Fitting a helical minibinder to a polyketide cyclase family protein

How can a small helical protein cover a surface that mixes greasy side chains, exposed backbone and charged groups? Nonpolar atoms gain from being buried, whereas polar atoms give up water and need a partner in return. This site poses that problem with methionine-bearing loops beside a helix carrying both small nonpolar and charged residues. The target is an Actinomycetes protein of the polyketide cyclase/dehydrase and lipid transport family, possibly a single domain of it.

Target sequence: MAHVDVSQEIGANQEDTWKVFSDLNSFEKWLTIHDKWYGEPPTDLTVGSTFTEQATIMGMSNKIDWVVEEFNAPSNMKISGKGLAGAQITFDLSVDPVSDTTSTASIVADFTGQMVVGAIGAAIERASDKECKASLEKLNELVS

Starting binder, 82 residues: DEKEEEKKEKKYLIKYLKLFYKYLKKLLKKKDGKFNEKIKRRIKDIKEVIKEVKEYTKDDDDPEIKELFKKLDEILAKLENQ

Backbone model:
């Protein structure tokens, strides 16, 4: 099992941050693991929306079929999918209000499955922590 | 049961090391010698993972894992000399 929980203050309010954070077409600008979408990603998201991403974690490319499990604008979106070797992946993207000009963006990621053990599990956790932190820094640069 | 879990961990570790080797070997066959920033980053990320995995398994004497680390070090060195 691997778990990541990272947060960063964003120089934009909750609503403005959320518009970018939840826009799948913006992922290429801030999400460091994002390579591309297969086809056009949906722009009107609800629980049950699906989209397919190519993402790179630990230098390895993954094709992930995502499903939206939670969608609570402007607060959070939770998505789930399967990665390489059938590992179950969840990402919960959330934004908390702080002020009229600031907010806190958070990424909580969970990786589970038979292969998420030992040295590989530890590497997944450390690599994903680094990628999520770098991504939130880029999100802040993008929206601030 | 503990031995069964250790066998699973080694199985998946070996699988990932072989995937890294296969990818790096494809890069070495690319004769133009120029890698874009995305490929350079993937190589760097793979090197970091190998370093972490070596530390995690430093007390493991499995000859297949040791041989894979040797092969990975050699191919990474060749890629750095391009």
């Amino acid at each position: 099992m691997a778990h990541v929980d990272v947060s960063q203050e964003i120089g934009a309010n909750q609503e403005d941050t959320w518009k970018v954070f939840s826009d799948l077409n913006s992922f290429e600008k801030w999400l460091t693991i994002h390579d591309k979408w297969y086809g056009e990603p949906p722009t009107d998201l609800t629980v049950g929306s699906t989209f397919t991403e190519q993402a790179t974690i630990m230098g390895m490319s993954n094709k992930i079929d995502w499903v939206v499990e939670e969608f609570n604008a402007p607060s959070n979106m939770k998505i789930s999918g399967k990665g390489l070797a059938g590992a179950q992946i969840t990402f919960d993207l959330s934004v908390d209000p702080v002020s009229d000009t600031t907010s806190t963006a958070s990424i909580v990621a969970d990786f589970t499955g038979q292969m998420v053990v030992g040295a590989i599990g530890a590497a997944i956790e450390r690599a994903s922590d680094k990628e999520c932190k770098a991504s939130l820094e880029k999100l802040n640069e993008l929206v601030s | 049961d503990e031995k069964e879990e250790e066998k699973k961990e080694k199985k998946y570790l070996i699988k990932y090391l072989k995937l890294f080797y296969k990818y790096l070997k494809k890069l070495l066959k690319k004769k133009d010698g120029k890698f874009n920033e995305k490929i350079k980053r993937r190589i760097k990320d793979i090197k970091e993972v190998i370093k972490e995995v070596k530390e995690y398994t430093k007390d493991d004497d499995d000859p297949e894992i040791k041989e894979l680390f040797k092969k990975l070090d050699e191919i990474l060195a060749k890629l750095e000399n391009q």

Every structure here, and every gain, loss or tie, is a computational estimate and not a measurement.

At the start, the binder's first helix lies against target Met58, Met60 and the stretch from Gln114 to Ile120. Its second helix shares the nonpolar surface and forms salt bridges with target Asp35, Lys130 and Glu131. Each round alters the parent sequence, meaning the best design so far. Substitutions are always in the binder.

Round 1. How does a variant with methionine in place of Ile46 and histidine in place of Tyr56 rank against the parent sequence in predicted binding?

Result: Above it. On the second helix, Ile46 only grazes the target, whereas the longer, unbranched methionine rests on target Gly59 and Met60. His56 keeps tyrosine's contact with target Ala119 but gives up Gly118 and Ala122. Binder Phe20 and Tyr23 also gain methionine contacts. Better coverage of the Met58–Met60 loop may explain the gain, though neither substitution is tested alone. Both carry forward.

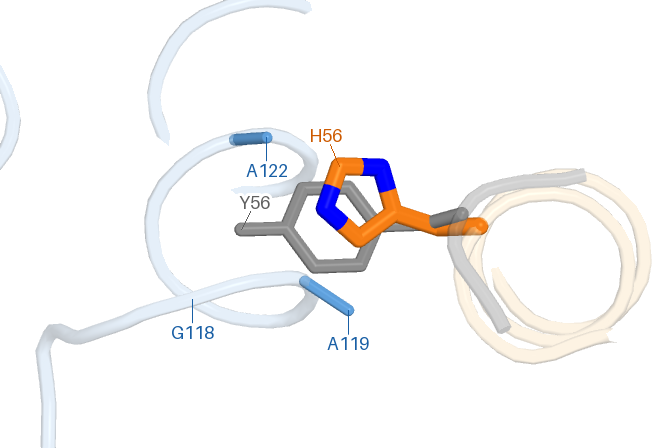
Histidine in place of Tyr56 near target Gly118, Ala119 and Ala122, with the old side chain gray, the new one orange and target residues blue. Only one of the repeated predictions is pictured each time, with dashes for its possible hydrogen bonds; the text follows the consensus of the predictions, so the two can differ.

Round 2. With glutamine in place of Glu9 and histidine in place of Arg41, is the binder predicted to be worse?

Result: Yes, it is worse. Position 9, on the first helix, touches target Val117 either way, and neither residue at 41, on the second, holds a steady contact in this comparison. Both substitutions remove a charge, but the contacts do not explain the decline. Neither is kept.

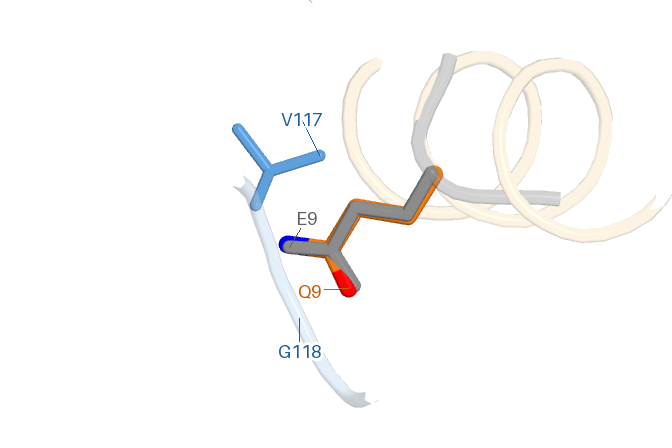
Glutamine in place of Glu9, with target Val117 and Gly118.

Round 3. Does putting lysine in place of Tyr12 and methionine in place of Arg42 sacrifice predicted binding strength?

Result: Yes, a great deal, and the model can no longer place the binder reliably. In the parent sequence, Tyr12 covers target Gln114, Met115 and Val117 and hydrogen-bonds to Gln114. Arg42 forms a salt bridge with target Asp35, hydrogen-bonds to Thr56 and leans on Gly59. Adding charge at a largely nonpolar patch and removing it at a polar one could each be costly. The pair is discarded.

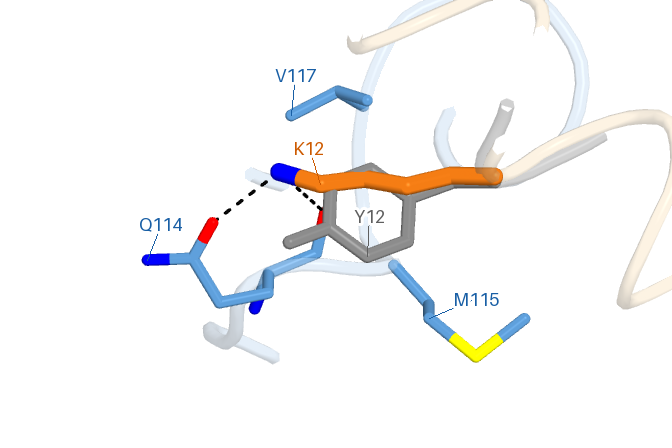
Lysine in place of Tyr12, with target Gln114, Met115 and Val117.

Round 4. With tyrosine in place of Lys8 and phenylalanine in place of Tyr16, does the modelled binder hold the target less or more avidly?

Result: More avidly, as modelled. Lys8 has no stable partner, but Tyr8 lies on target Val117 and hydrogen-bonds to the Gln114 backbone. Phe16 keeps target Ile120 and trades Met115 for Met58, nonpolar surroundings that plausibly suit a ring without a hydroxyl. Binder Leu19 gains target Met60, while Leu13 and Phe20 lose some packing. Either substitution could be responsible, and both enter the parent sequence.

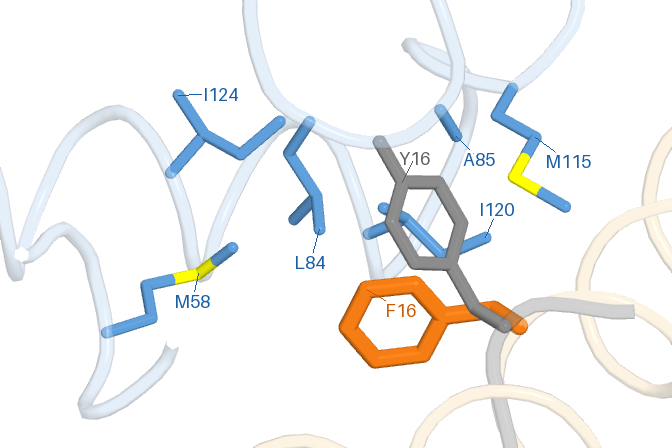
Phenylalanine in place of Tyr16, with target Met58, Leu84, Ala85, Met115, Ile120 and Ile124.

Round 5. Does predicted binding improve with isoleucine in place of Tyr21 and alanine in place of Val49?

Result: No, it is about on a par. Position 21 has no lasting target contact, and the smaller Ala49 still reaches target Met58. Binder Arg42 exchanges its bonds to target Asp35 and Thr56 for a hydrogen bond to the Gly59 backbone, suggesting that it has more than one workable arrangement. The parent sequence stands.

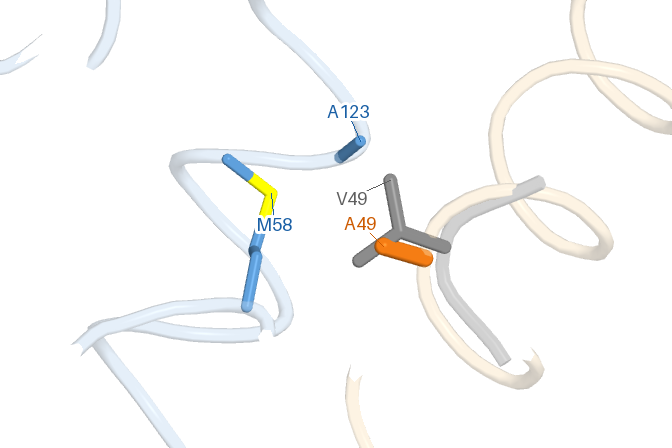
Alanine in place of Val49, with target Met58 and Ala123.

Round 6. Would one predict weaker binding with methionine in place of Phe16 and asparagine in place of Asp45?

Result: Yes, much weaker binding is predicted. Met16 retains target Ile120 but loses Met58, and binder Tyr8 loses its hold on target Gln114 and Val117. Asn45 removes a negative charge near target Glu131, which might seem helpful, yet it only skims the surface. A flexible chain may fill the space at 16 less well than a ring, although Asn45 could share the blame. Both are dropped.

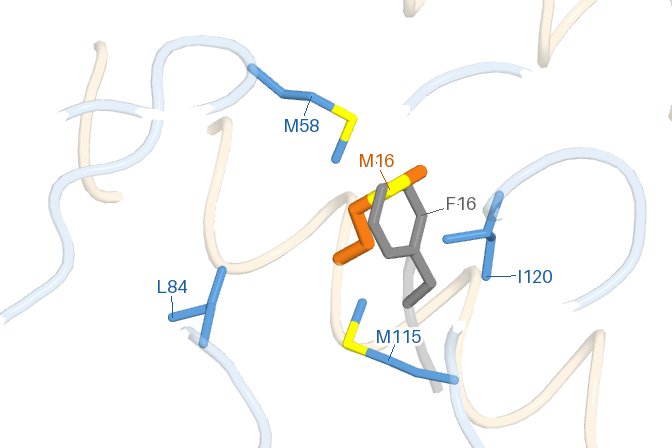
Methionine in place of Phe16, with target Met58, Leu84, Met115 and Ile120.

Round 7. Where does predicted binding rank with serine in place of Lys15 and isoleucine in place of Arg41?

Result: Below the parent sequence. Lys15 brushes target Met115 and Arg41 brushes Glu131, while neither replacement keeps a steady contact. Binder Tyr8 again lets go of the target. The two long, positive side chains may contribute more than their light contacts suggest, and both stay.

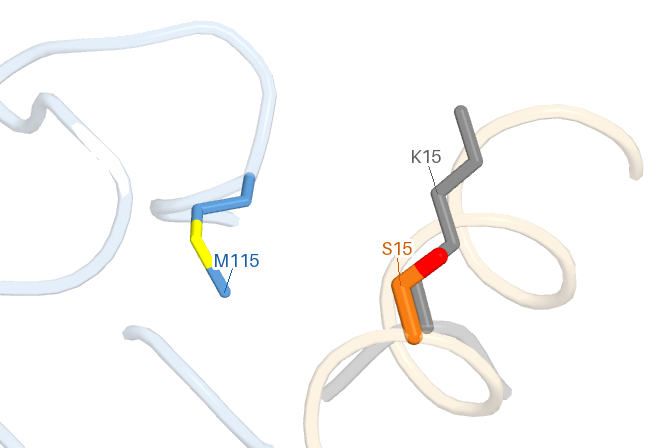
Serine in place of Lys15, with target Met115.

Round 8. Is a variant with tyrosine in place of both Phe16 and Leu19 predicted to bind worse?

Result: Yes, it is worse. The new tyrosines hydrogen-bond to the target backbone, Tyr16 at Leu84 and Tyr19 at Ser61. However, position 16 shifts from target Met58 to Met60, position 19 loses its packing on Leu84, and binder Tyr8 and Tyr12 lose their hydrogen bonds to Gln114. The new bonds apparently fail to repay the disturbance along the first helix, so neither substitution is adopted.

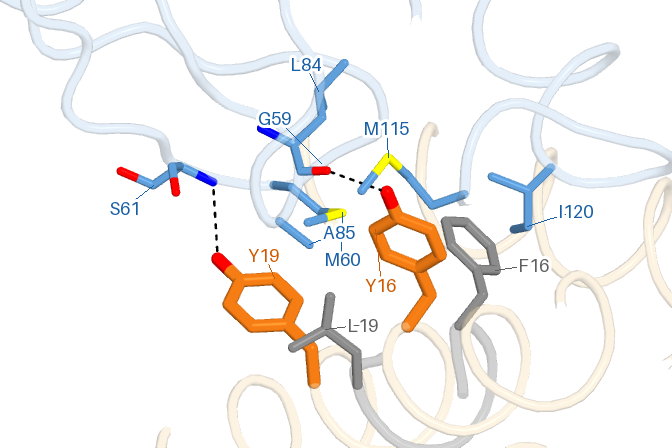
Tyrosines in place of Phe16 and Leu19, with target Gly59, Met60, Ser61, Leu84, Ala85, Met115 and Ile120.

Round 9. Is predicted strength sacrificed with lysine in place of Phe20 and aspartate in place of Glu48?

Result: Yes, predicted strength is lost. Lys20 still lies on target Met60 and adds a hydrogen bond to the Met58 backbone, but brings a charge to a greasy spot. The shorter Asp48 loses glutamate's salt bridge to target Lys130. Either effect could account for the decline, and the parent sequence is retained.

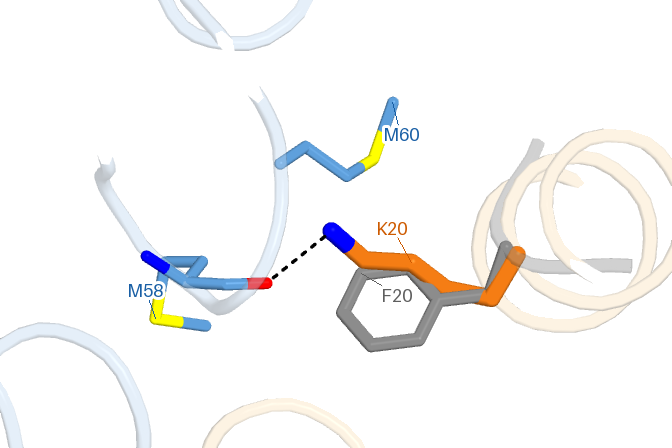
Lysine in place of Phe20, with target Met58 and Met60.

Round 10. With glutamine in place of Tyr23 and glycine in place of Val49, is the target expected to be bound less or more avidly?

Result: About equally avidly, as predicted by the model. Gln23 preserves the packing on target Met60 and adds a hydrogen bond to the Ser61 backbone. Gly49 all but loses target Met58, and glycine generally destabilizes helices. Binder Arg42 again trades target Asp35 and Thr56 for the Gly59 backbone. A gain and a loss may be cancelling, and neither substitution is taken up.

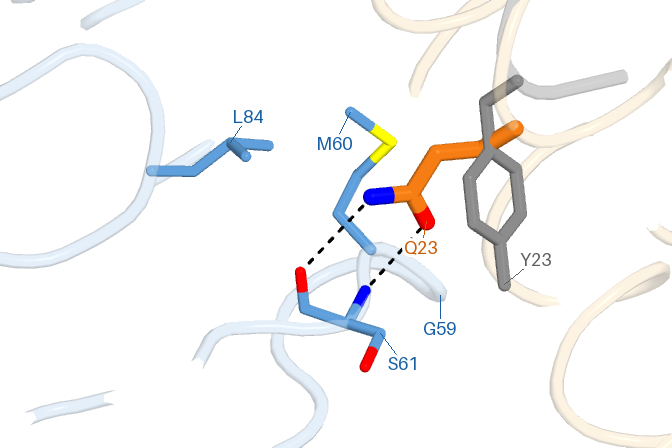
Glutamine in place of Tyr23, with target Gly59, Met60, Ser61 and Leu84.

Round 11. Does glutamine in place of Tyr23, now with leucine in place of Val53, improve predicted binding?

Result: Yes, predicted binding improves. Gln23 makes the same contacts as in the previous round, and Arg42 makes the same trade. Val53 scarcely reaches target Ala119 and Ala123, whereas the longer leucine settles on Ala119. This suggests a benefit from filling that gap, but Val49 is also intact here, so leucine's share is uncertain. Gln23 and Leu53 carry forward.

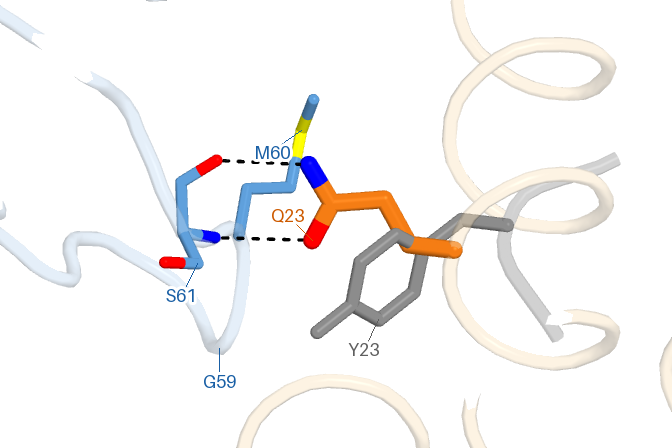
Glutamine in place of Tyr23, with target Gly59, Met60 and Ser61.

Round 12. Is poorer binding expected with leucine in place of Glu9 and phenylalanine in place of Lys38?

Result: No, comparable binding is expected. Leu9 touches target Val117 just as glutamate does. Phe38, on the second helix, lies against target Asp35 but cannot form lysine's salt bridge. That bridge seems dispensable in this pairing, yet the extra nonpolar surface brings no net advantage. The parent sequence is unchanged.

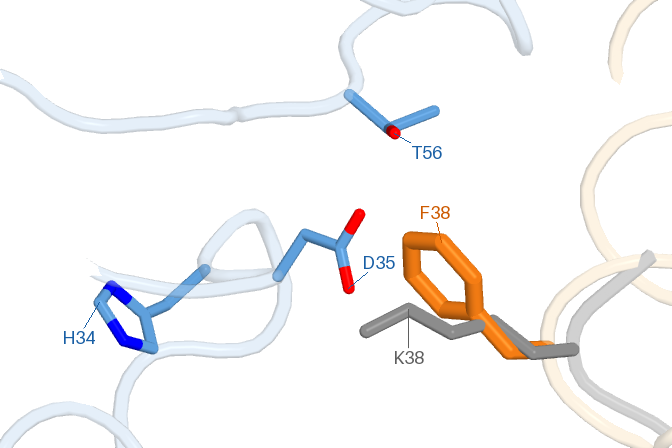
Phenylalanine in place of Lys38, with target His34, Asp35 and Thr56.

Round 13. How does methionine in place of both Tyr12 and Phe20 rank in predicted binding?

Result: Above the parent sequence. Met12 gives up the hydrogen bond to target Gln114 but packs against Gln114, Met115 and now Val117. Met20 keeps target Met60. Nearby, binder Glu9, Lys15 and Phe16 gain target Gly118, Met115 and Ala85, respectively, though Phe16 leaves Met60. Flexible, uncharged side chains may let the first helix seat better. Both are kept, with the credit undivided.

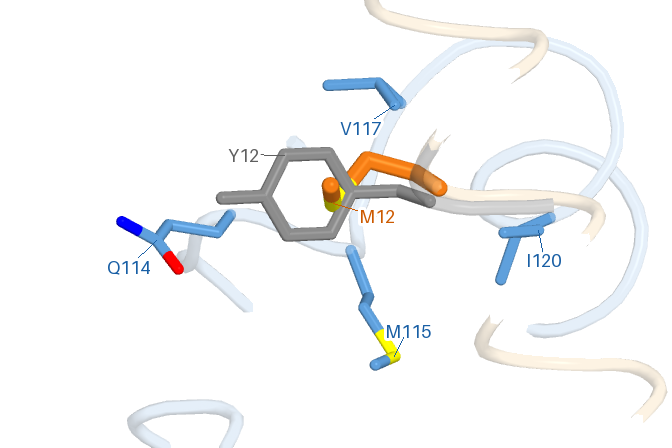
Methionine in place of Tyr12, with target Gln114, Met115, Val117 and Ile120.

Round 14. With tyrosine in place of Met46 and phenylalanine in place of Leu53, is computed binding worse?

Result: No, it is roughly equivalent. Tyr46 stays on target Gly59, hydrogen-bonds to its backbone and reaches Met60. Phe53 spreads from target Ala119 onto Ile120 and Ala123, while binder Lys15 loses Met115. Both rings fit, but broader contact yields no clear gain, so Met46 and Leu53 stay.

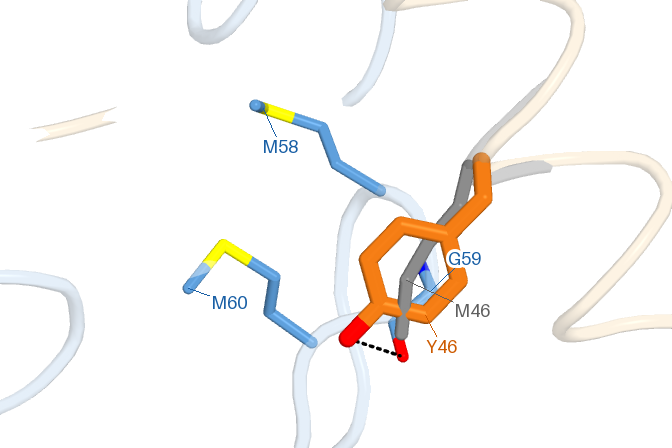
Tyrosine in place of Met46, with target Met58, Gly59 and Met60.

Round 15. Does methionine in place of Asp45, with lysine in place of Met46, sacrifice predicted strength?

Result: Yes, severely. Met45 removes the like-charge pairing with target Glu131 and packs against it and Thr56. Lys46 hydrogen-bonds to the target Gly59 backbone, while binder Arg42 loses its bond there and Phe16 and Leu19 leave target Ala85. Burying lysine's charge against the loop may be costly, or Asp45 may have a role its contacts do not reveal. Neither substitution survives.

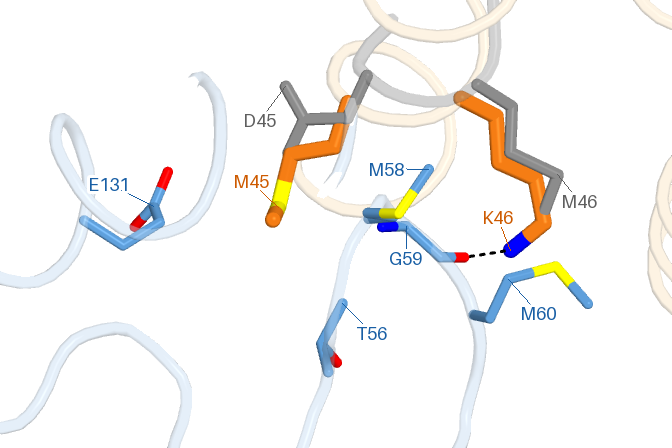
Methionine in place of Asp45 and lysine in place of Met46, with target Thr56, Met58, Gly59, Met60 and Glu131.

Round 16. With alanine in place of Lys7 and leucine in place of Ile65, is modelled binding less or more avid?

Result: Modelled binding is about equally avid. Position 7, on the first helix, and position 65, on the third, have no steady target contact before or after. The salt bridge from binder Glu48 to target Lys130 disappears without evident cost, which cautions against blaming it alone for round 9. The parent sequence stands.

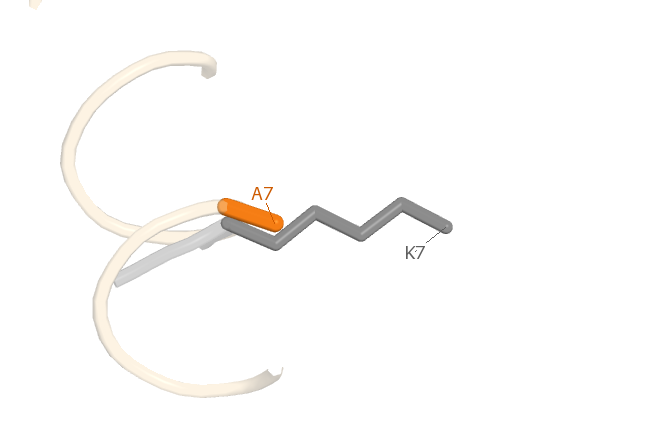
Alanine in place of Lys7, with no target residue close enough to be drawn.

Round 17. Is predicted binding improved by alanine in place of Ile14 and proline in place of Glu37?

Result: No, it is on a par. Neither position engages the target. Proline can disrupt a helix but appears tolerated at this point in the second one, and binder Arg41 gains a hydrogen bond to the target Thr32 backbone. The pair is not carried forward.

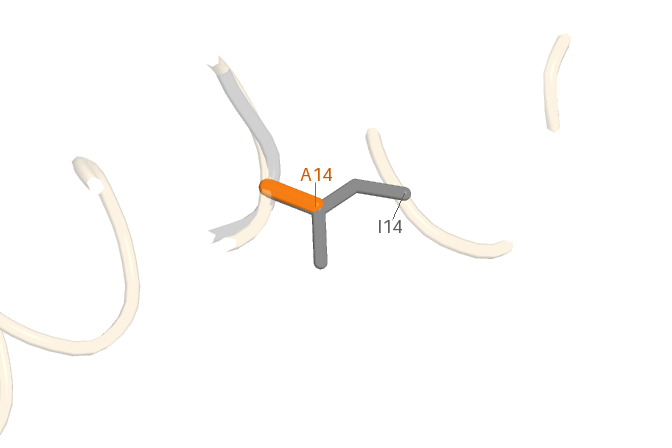
Alanine in place of Ile14, with no target residue near enough to show.

Round 18. Would weaker binding be predicted with arginine in place of Lys10 and alanine in place of Pro63?

Result: No, similar binding is predicted. Arg10 preserves a positive charge on the first helix, and Ala63 lies on the third. Neither the old nor the new residues hold onto the target, which probably explains the tie. Neither substitution is kept.

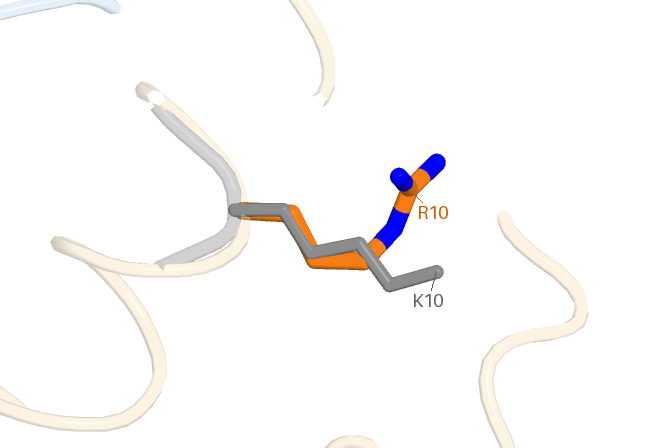
Arginine in place of Lys10, with no target residue within drawing range.

The best design overall comes from round 13 and carries Tyr8, Met12, Phe16, Met20, Gln23, Met46, Leu53 and His56. It is predicted to bind far better than the starting binder, with a confidently modelled interface.

Final sequence: DEKEEEKYEKKMLIKFLKLMYKQLKKLLKKKDGKFNEKIKRRIKDMKEVIKELKEHTKDDDDPEIKELFKKLDEILAKLENQ

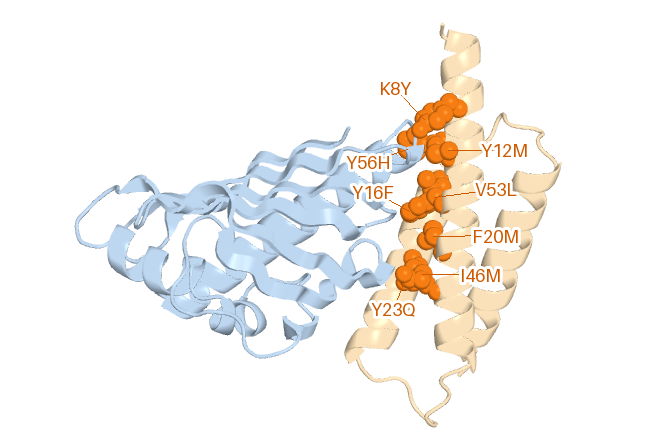
The whole final complex, with the target pale blue, the binder pale orange and side chains that differ from the start as orange spheres.

What does this target want from a binder? Because the substitutions come in pairs, individual preferences are inferences. On the first helix, the predictions favor a nonpolar strip: methionine at 12 against target Met115 and Val117, phenylalanine at 16 among Met58, Ala85 and Ile120, leucine at 19 by Ala85, and methionine at 20 on Met60. At its ends they favor side chains that both pack and hydrogen-bond to target backbone, with Tyr8 at Gln114 and Gln23 at Ser61.

On the second helix, they favor a sizeable uncharged residue at 46 over target Gly59 and leucine or phenylalanine at 53 over Ala119, with a small nonpolar residue sufficient at 49. The best design also keeps a charged rim, with binder Arg41 facing target Glu131, Arg42 at Gly59, Glu48 pairing with Arg126 and Lys130, and Glu52 with Arg126.

The predictions disfavor the variants that put lysine at 12, 20 or 46, methionine at 16 or tyrosines at both 16 and 19, and those that replace Arg41 or Asp45, despite the like charge beside the latter. Changes away from the interface make little difference. Overall, the predictions favor close nonpolar packing with polar groups at its edges, and an added hydrogen bond does not by itself signal a better design.